The target was a TetR family transcriptional regulator from Paenibacillaceae.

Target sequence: MSAAPGDKWTLILDAAYRLFGTKGFYETKMSEIADEAGIAKGTLYLYFSSKEELFMAMTKRDHDRFLGKLDQMLEQSESLQEQLRAVADHHLTYYFGVKRYPRLFFQAPNNDQALMEMMHAFRRTYMARVASMLERAGIEEAQMHGASFIGMLDVFKMDILTNNNFTEADLQHRIQFAVRLFHDGCRGARD

Starting minibinder sequence: GEEDEELLKIVLNQLEGLLKFLGYKISEEERKKLKEKVRELIKKVREKGLDPDYVPMIVYRIIQFFFFNGEYIPKSKFLDVVLAMLDFFIAQ

Computed backbone of the complex, before any changes:
């Protein structure tokens, strides 16, 4: 009895995540992913015809999980300050949690145009979520404010991904700094 | 060496992929110029005894810069900005 497609699919994507994260996309072979997932190479090819297709599927799963978790956190937030904290916490904590796998980002197959389109579409969707949050809070120029907020968080993301000495205390400090700076600035924009 | 040539291929593919995504059509002469700049960066990282992963980390920063700021840069300047950013990191 074969496992449901979701079960083997998840095993394959998790194996790919670990290997692409540690060895990098280019050095990882499909046979190694099959071994890591505990399946035959031929079985792997029934799910994914190429390493690029597999990387794309893994990336899409990460994007969907990121947006789904953000939506949950925003639904549980009542004030603008709580919503800004949810966005900053989720954004920075995600990268803090994956900083042990920097090659997912630095050695991704970014020459693949479909991957570039997916990454750009993800950013547009994420920014639309934040802008919508700000619009509902009565913030004027919500798209510009949202872009500025995410831009600041991306500066902190780069420090997380490149600074081996970045600590949990640093993470909490950056979250608090971003929320305080932006919440105070957004109050002026509400007028 | 051989590892540096593989790294060069990977990084060049990433930067050319970015330029293509942004709609910049790179000429053969411009591509040669970009290739030599990346080779210079690899050499600099090696001379400083740094982890070779610093090279793709710098390229990732360039790609992210264009995702956030590319719409504010004239399309005719995309390659010039990429080269300038590489020069900045080489000078570090």
């Amino acid at each position: 009895m074969s496992a449901a497609p979701g079960d083997k699919w998840t095993l394959i994507l998790d194996a790919a995540y670990r290997l692409f994260g540690t060895k990098g996309f280019y050095e990882t072979k499909m046979s190694e992913i099959a071994d890591e997932a505990g399946i035959a190479k031929g079985t792997l090819y029934l799910y994914f015809s190429s390493k690029e297709e597999l990387f794309m599927a893994m990336t899409k799963r990460d994007h969907d999980r990121f947006l789904g978790k953000l939506d949950q956190m925003l639904e549980q937030s009542e004030s603008l300050q709580e919503q800004l904290r949810a966005v900053a916490d989720h954004h920075l904590t995600y990268y803090f949690g994956v900083k042990r796998y920097p090659r997912l980002f630095f050695q991704a197959p970014n020459n693949d145009q479909a991957l570039m389109e997916m990454m750009h579409a993800f950013r547009r969707t994420y920014m639309a979520r934040v802008a919508s949050m700000l619009e509902r809070a009565g913030i004027e120029e919500a798209q510009m404010h949202g872009a500025s907020f995410i831009g600041m968080l991306d500066v902190f993301k780069m420090d997380i991904l490149t600074n081996n000495n970045f600590t949990e205390a640093d993470l909490q400090h950056r979250i608090q700094f971003a929320v305080r700076l932006f919440h105070d600035g957004c109050r002026g924009a509400r007028d | 060496g051989e590892e540096d040539e593989e790294l060069l291929k990977i990084v060049l593919n990433q930067l050319e992929g970015l330029l293509k995504f942004l709609g910049y059509k790179i000429s053969e002469e411009e591509r040669k110029k970009l290739k030599e700049k990346v080779r210079e960066l690899i050499k600099k990282v090696r001379e400083k005894g740094l982890d070779p992963d610093y090279v793709p980390m710098i390229v990732y920063r360039i790609i992210q810069f264009f995702f956030f700021n590319g719409e504010y840069i004239p399309k005719s300047k995309f390659l010039d900005v990429v080269l300038a950013m590489l020069d900045f990191f080489i000078a570090q």

Every structure and every effect on binding described here was predicted computationally, and none was measured.

In round 1, G17H+P56V weakened the modelled interaction relative to the starting design, which remained the parent. Binder G17, in helix 1, had made a backbone hydrogen bond to target Q113, while P56, in helix 3, lay against target F106 and Q107. The variant could not be placed reliably on the target, and the effects of the two swaps could not be separated.

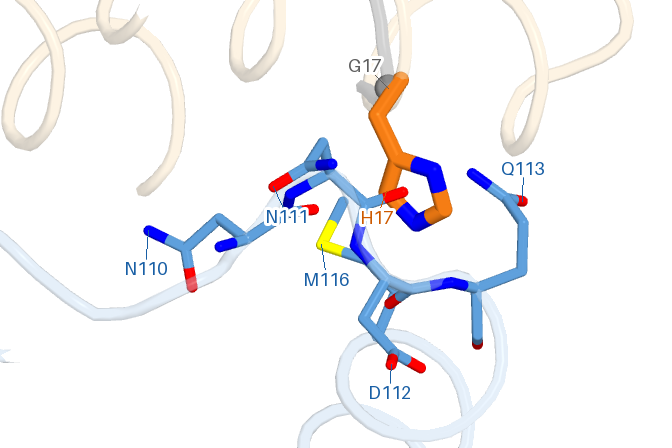
G17H laid onto the parent's pose, with the old residue in gray, the new side chain in orange and target N110, N111, D112, Q113 and M116 in blue. The close-ups each come from a single predicted structure, whose polar contacts are dashed; the discussion ignores those that don't recur across predictions.

Round 2 tested V45N+Y60W, and the predicted interaction was weaker. Binder V45, in helix 2, had no consistent target contact, whereas Y60, in helix 3, rested on target F105, F106 and M158. No dependable pose emerged. Tryptophan may have been too large for that hydrophobic patch, or asparagine may have disturbed the binder's fold.

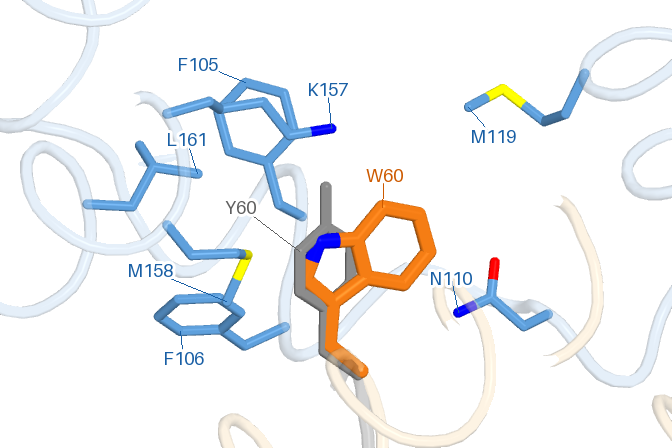
Y60W laid onto the parent's pose, near target F105, F106, K157 and M158.

F21I, in round 3, reduced the modelled binding strength. The aromatic ring on binder helix 1 had covered target M116, E117 and H120, and without it the binder's placement became uncertain. A shorter, β-branched side chain probably could not span the same surface.

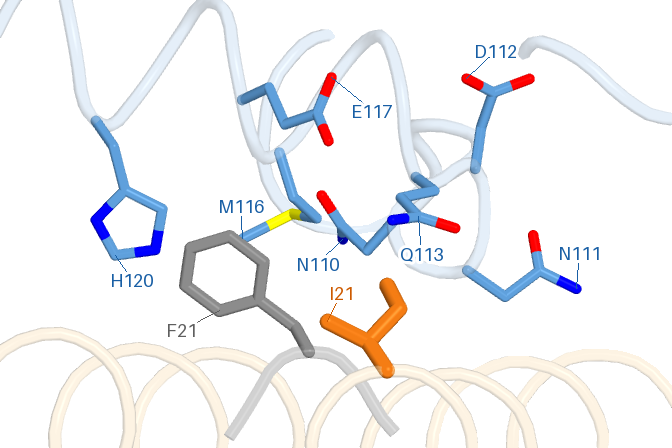
F21I with nearby target residues, including M116, E117 and H120.

Round 4 combined F21V+F67Y and gave a weaker predicted interaction. Besides removing the binder's F21 ring, it added a hydroxyl to F67 in helix 3, which had packed against target M116 and M119. No reliable pose was found. Valine plausibly shared isoleucine's shortcoming, but the tyrosine's contribution was unresolved.

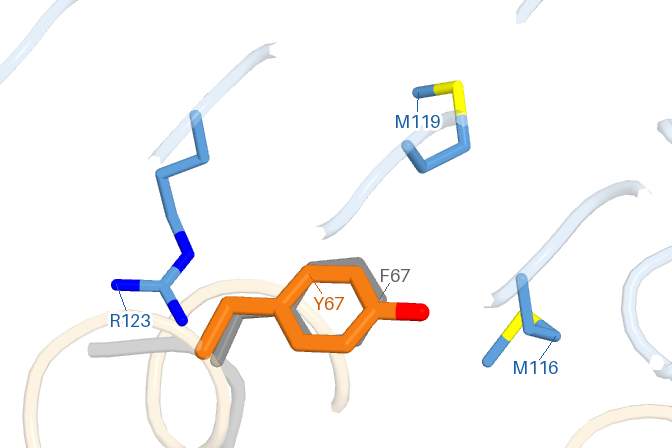
F67Y beside target M116, M119 and R123.

With G17A in round 5, the modelled interaction weakened. The binder's backbone had hydrogen-bonded to target Q113 here, and one added methyl group left the complex without a well-defined arrangement. This suggested that helix 1 approached the target too closely to admit a side chain.

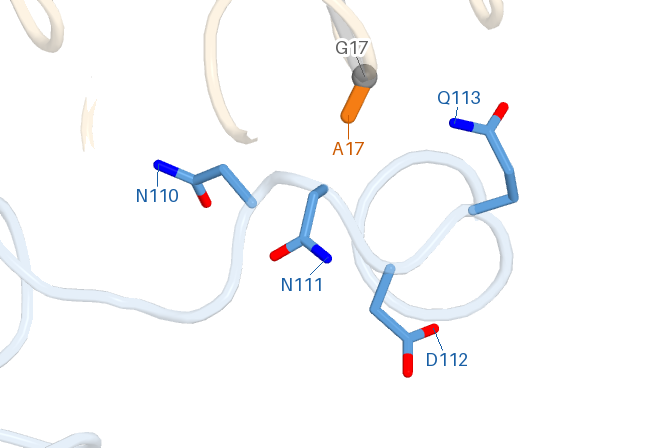
G17A laid onto the parent's pose, beside target N110, N111, D112 and Q113.

Round 6 introduced G17L+P56S, which lowered the predicted binding strength, so the starting design was still the parent. The swaps altered the binder residues facing target Q113 and target F106 and Q107, respectively, and no trustworthy pose resulted. Crowding by leucine would fit the other glycine replacements, although serine's effect was not isolated.

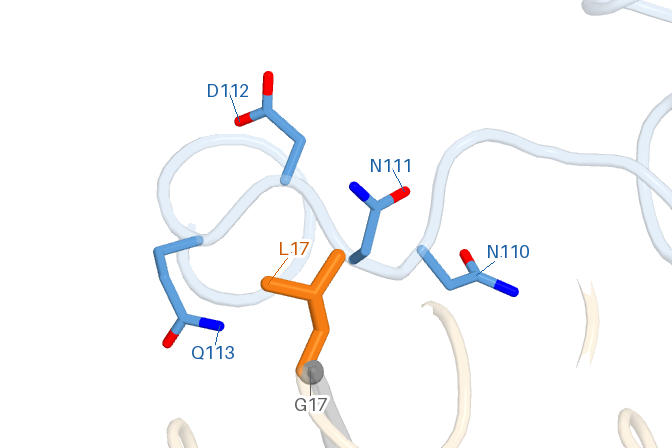
G17L laid onto the parent's pose, beside target N110, N111, D112 and Q113.

In round 7, F68A strengthened the modelled interaction, and the variant became the parent. Binder F68, in helix 3, had pressed against target R123 and D154, whereas alanine only grazed R123. A bulky nonpolar ring may have suited these charged residues poorly, since it could shield them from water without offering a hydrogen bond in return.

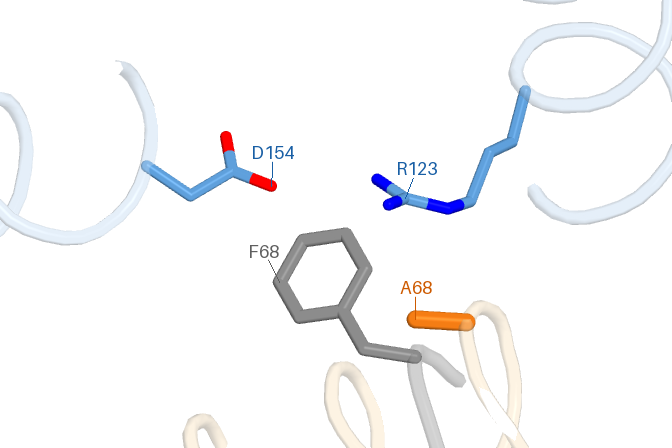
F68A beside target R123 and D154.

P56G, in round 8, made the predicted interaction much stronger and was carried forward. The binder's proline had rested on target F106, which glycine scarcely reached. Elsewhere, binder Q14 gained a hydrogen bond to target Y26, and binder D53 and I63 gained packing against target R103 and M116, respectively, while binder M57 lost contact with target T162. Removing the rigid proline ring probably let helix 3 settle more favorably against the target.

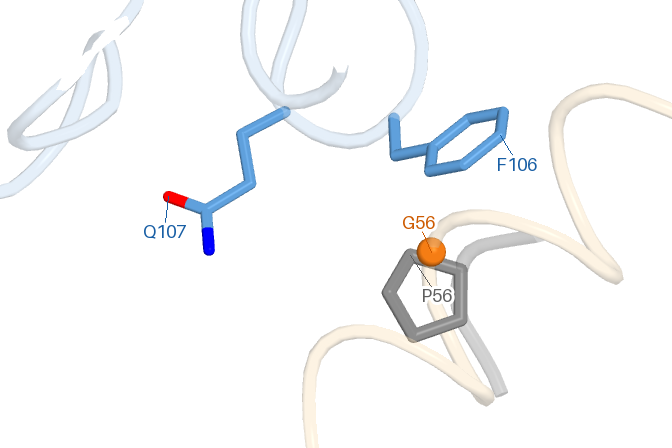
P56G beside target F106 and Q107.

Round 9 tested N13S and left the modelled interaction essentially unchanged. At this position in binder helix 1, asparagine and serine both made only marginal contact with target N111, consistent with the neutral result. The swap was not kept.

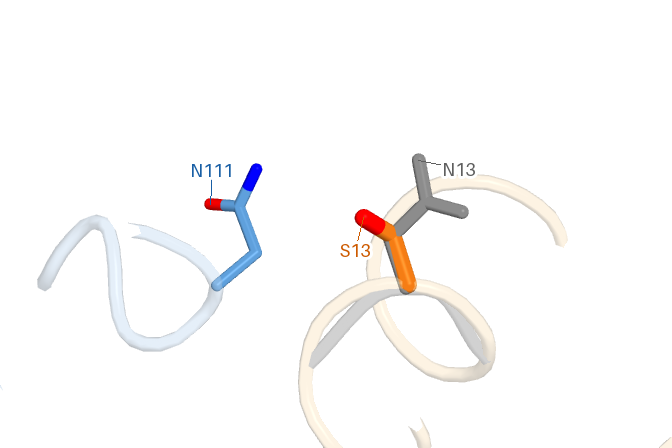
N13S beside target N111.

F67H followed in round 10 and greatly weakened the predicted interaction. In the parent, binder F67 lay against target M116, M119 and H120. Histidine instead packed against target N110 and M116 and hydrogen-bonded to N111 and the N110 backbone. The pose shifted: binder I10 and Q14 lost their contacts with target Y26, Q14 also left target N110, and binder L7 and I10 moved onto target F106. Binder E6 came close to the similarly charged target E27. The new hydrogen bonds apparently did not compensate for losing a hydrophobic anchor and displacing helix 1.

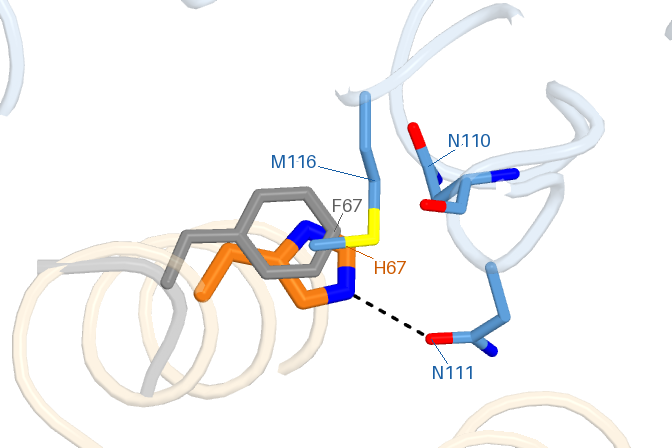
F67H with the parent laid onto the new pose, beside target N110, N111 and M116.

In round 11, M57F gave a weaker modelled interaction. The methionine on binder helix 3 had contacted target F106 and M158. Phenylalanine kept both and added target T162, but binder R61 lost its packing against target M158. The stiffer, bulkier ring may have gained its contact at a neighbor's expense.

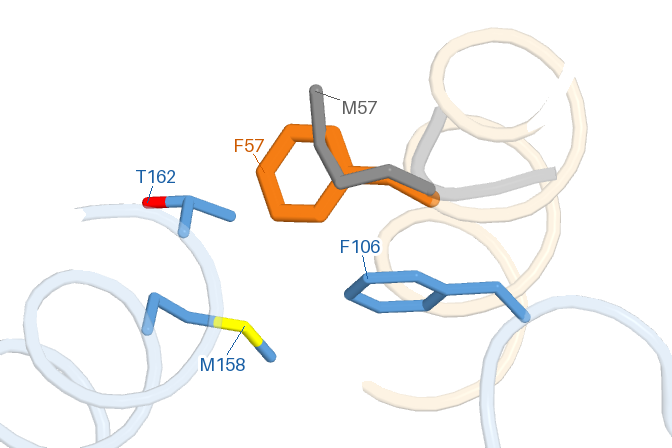
M57F beside target F106, M158 and T162.

Round 12 introduced Q14W, and predicted binding became far weaker. Binder Q14, in helix 1, had hydrogen-bonded to target Y26 and the A108 backbone while lying against N110. The variant had no reliable pose. Tryptophan probably could neither fit this site nor reproduce the paired donor and acceptor of glutamine's amide.

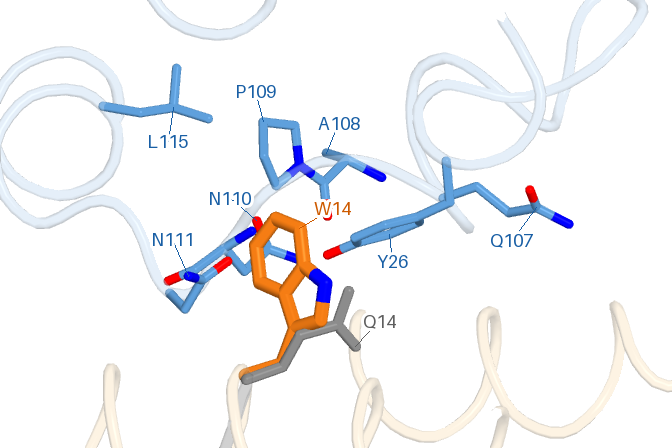
Q14W laid onto the parent's pose, near target Y26, A108, P109 and N110.

G17A, applied to the current parent in round 13, sharply weakened the modelled interaction. As in round 5, replacing the glycine whose backbone bonded to target Q113 left the binder's position unresolved. The changes retained in helix 3 had apparently created no extra room here.

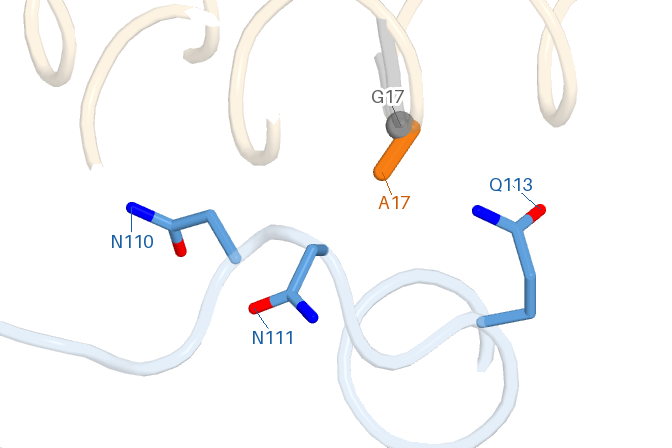
G17A laid onto the parent's pose, beside target N110, N111 and Q113.

With I63N in round 14, the predicted interaction was much weaker. The isoleucine on binder helix 3 had packed against target N110 and M116, but asparagine only brushed them. The site seemed to need nonpolar bulk, which a small amide could not supply.

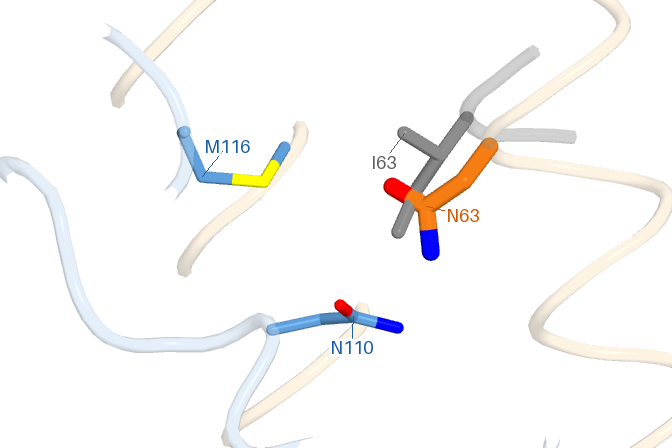
I63N beside target N110 and M116.

Round 15 paired K9E+Q14S and produced a large drop in modelled binding strength. Binder K9, in helix 1, had no persistent target contact, while Q14 engaged target Y26, A108 and N110. No convincing pose was obtained. Serine was probably too short to preserve glutamine's hydrogen bonds, though the charge reversal may also have contributed.

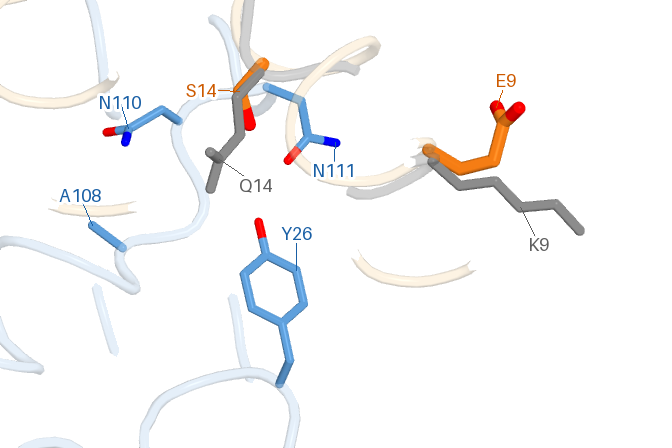
K9E+Q14S laid onto the parent's pose, with target Y26, A108, N110 and N111.

M57S, in round 16, made no appreciable difference to predicted binding, and the round 8 design remained the parent. Serine kept the contact with target F106 but lost the one with M158. Together with M57F, this suggested that the binder position tolerated a smaller side chain better than a larger one.

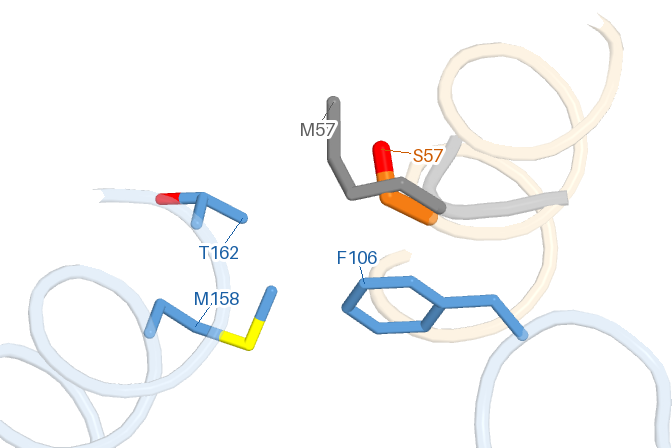
M57S beside target F106, M158 and T162.

Round 17 combined N13S+P52K and strengthened the modelled interaction, giving a new parent. Binder S13 now hydrogen-bonded to target N111, which asparagine had only skimmed. Binder P52, in helix 3, had made no steady contact, whereas lysine formed a salt bridge with target E27 and a backbone hydrogen bond to target Q107, despite lying near the positive target R103. Because N13S alone had been neutral on the same parent, the gain appeared to require P52K, although the two swaps may have cooperated.

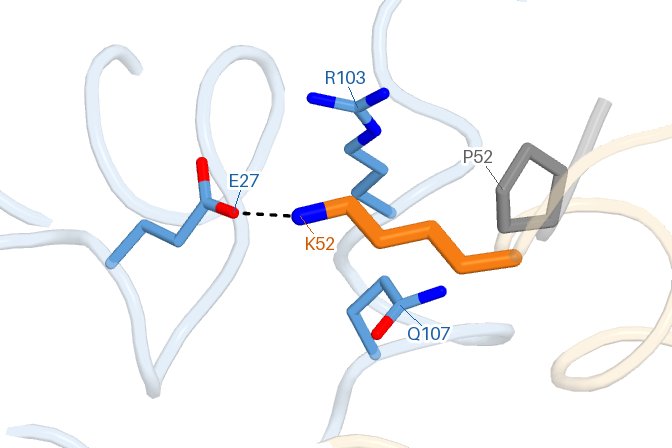
P52K beside target E27, R103 and Q107.

In round 18, E71L made the predicted interaction far weaker and was not retained. Binder E71, in helix 3, had no consistent target contact, and the variant could not be positioned reliably. The contacts did not explain this result.

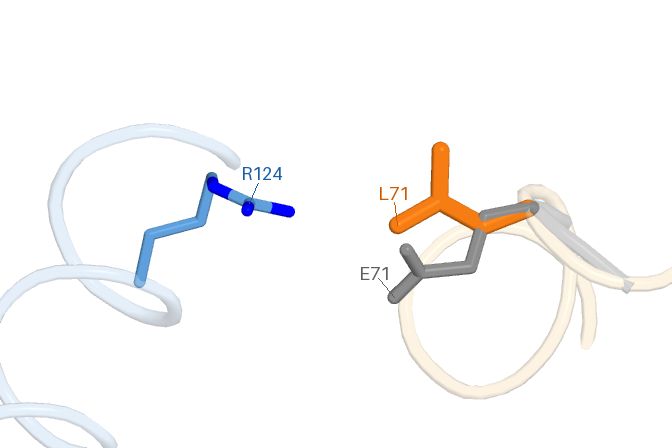
E71L laid onto the parent's pose, with target R124.

The best design came from round 17 and carried N13S+P52K+P56G+F68A. Its interface was predicted with confidence, and its modelled interaction was much stronger than that of the starting design.

Final sequence: GEEDEELLKIVLSQLEGLLKFLGYKISEEERKKLKEKVRELIKKVREKGLDKDYVGMIVYRIIQFFFANGEYIPKSKFLDVVLAMLDFFIAQ

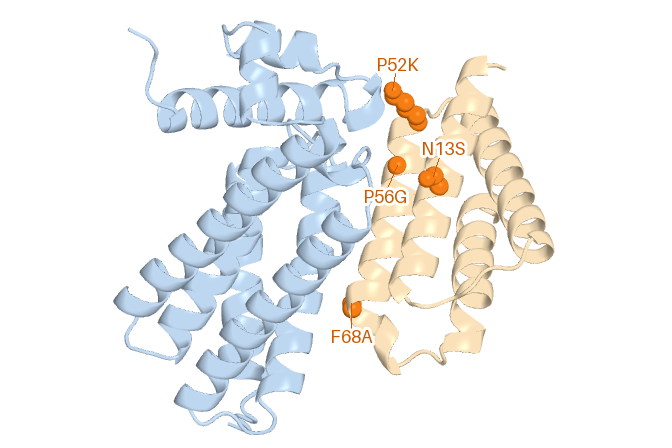
The final complex, with the target in pale blue, the binder in pale orange and the side chains that differ from the start as orange spheres.

Overall, the predictions favored an interface carried by binder helices 1 and 3. On helix 1, they favored glutamine at 14 to bond with target Y26 and the A108 backbone, glycine at 17 beside target Q113, and phenylalanine at 21 over target M116, E117 and H120. On helix 3, they favored nonpolar I63 and F67 around target M116. Binder Y60 stayed against target F105, F106 and M158, with a hydrogen bond to K157, although it was never varied alone.

Around this core, predicted binding benefited from glycine at binder position 56, alanine at 68 and a lysine at 52 within reach of target E27, accompanied by serine at 13. The binder changes to avoid, according to the predictions, were adding a side chain at 17, replacing the amide at 14 or the ring at 21, placing polar residues at 63 or 67, using phenylalanine at 57 or 68, and putting leucine at 71.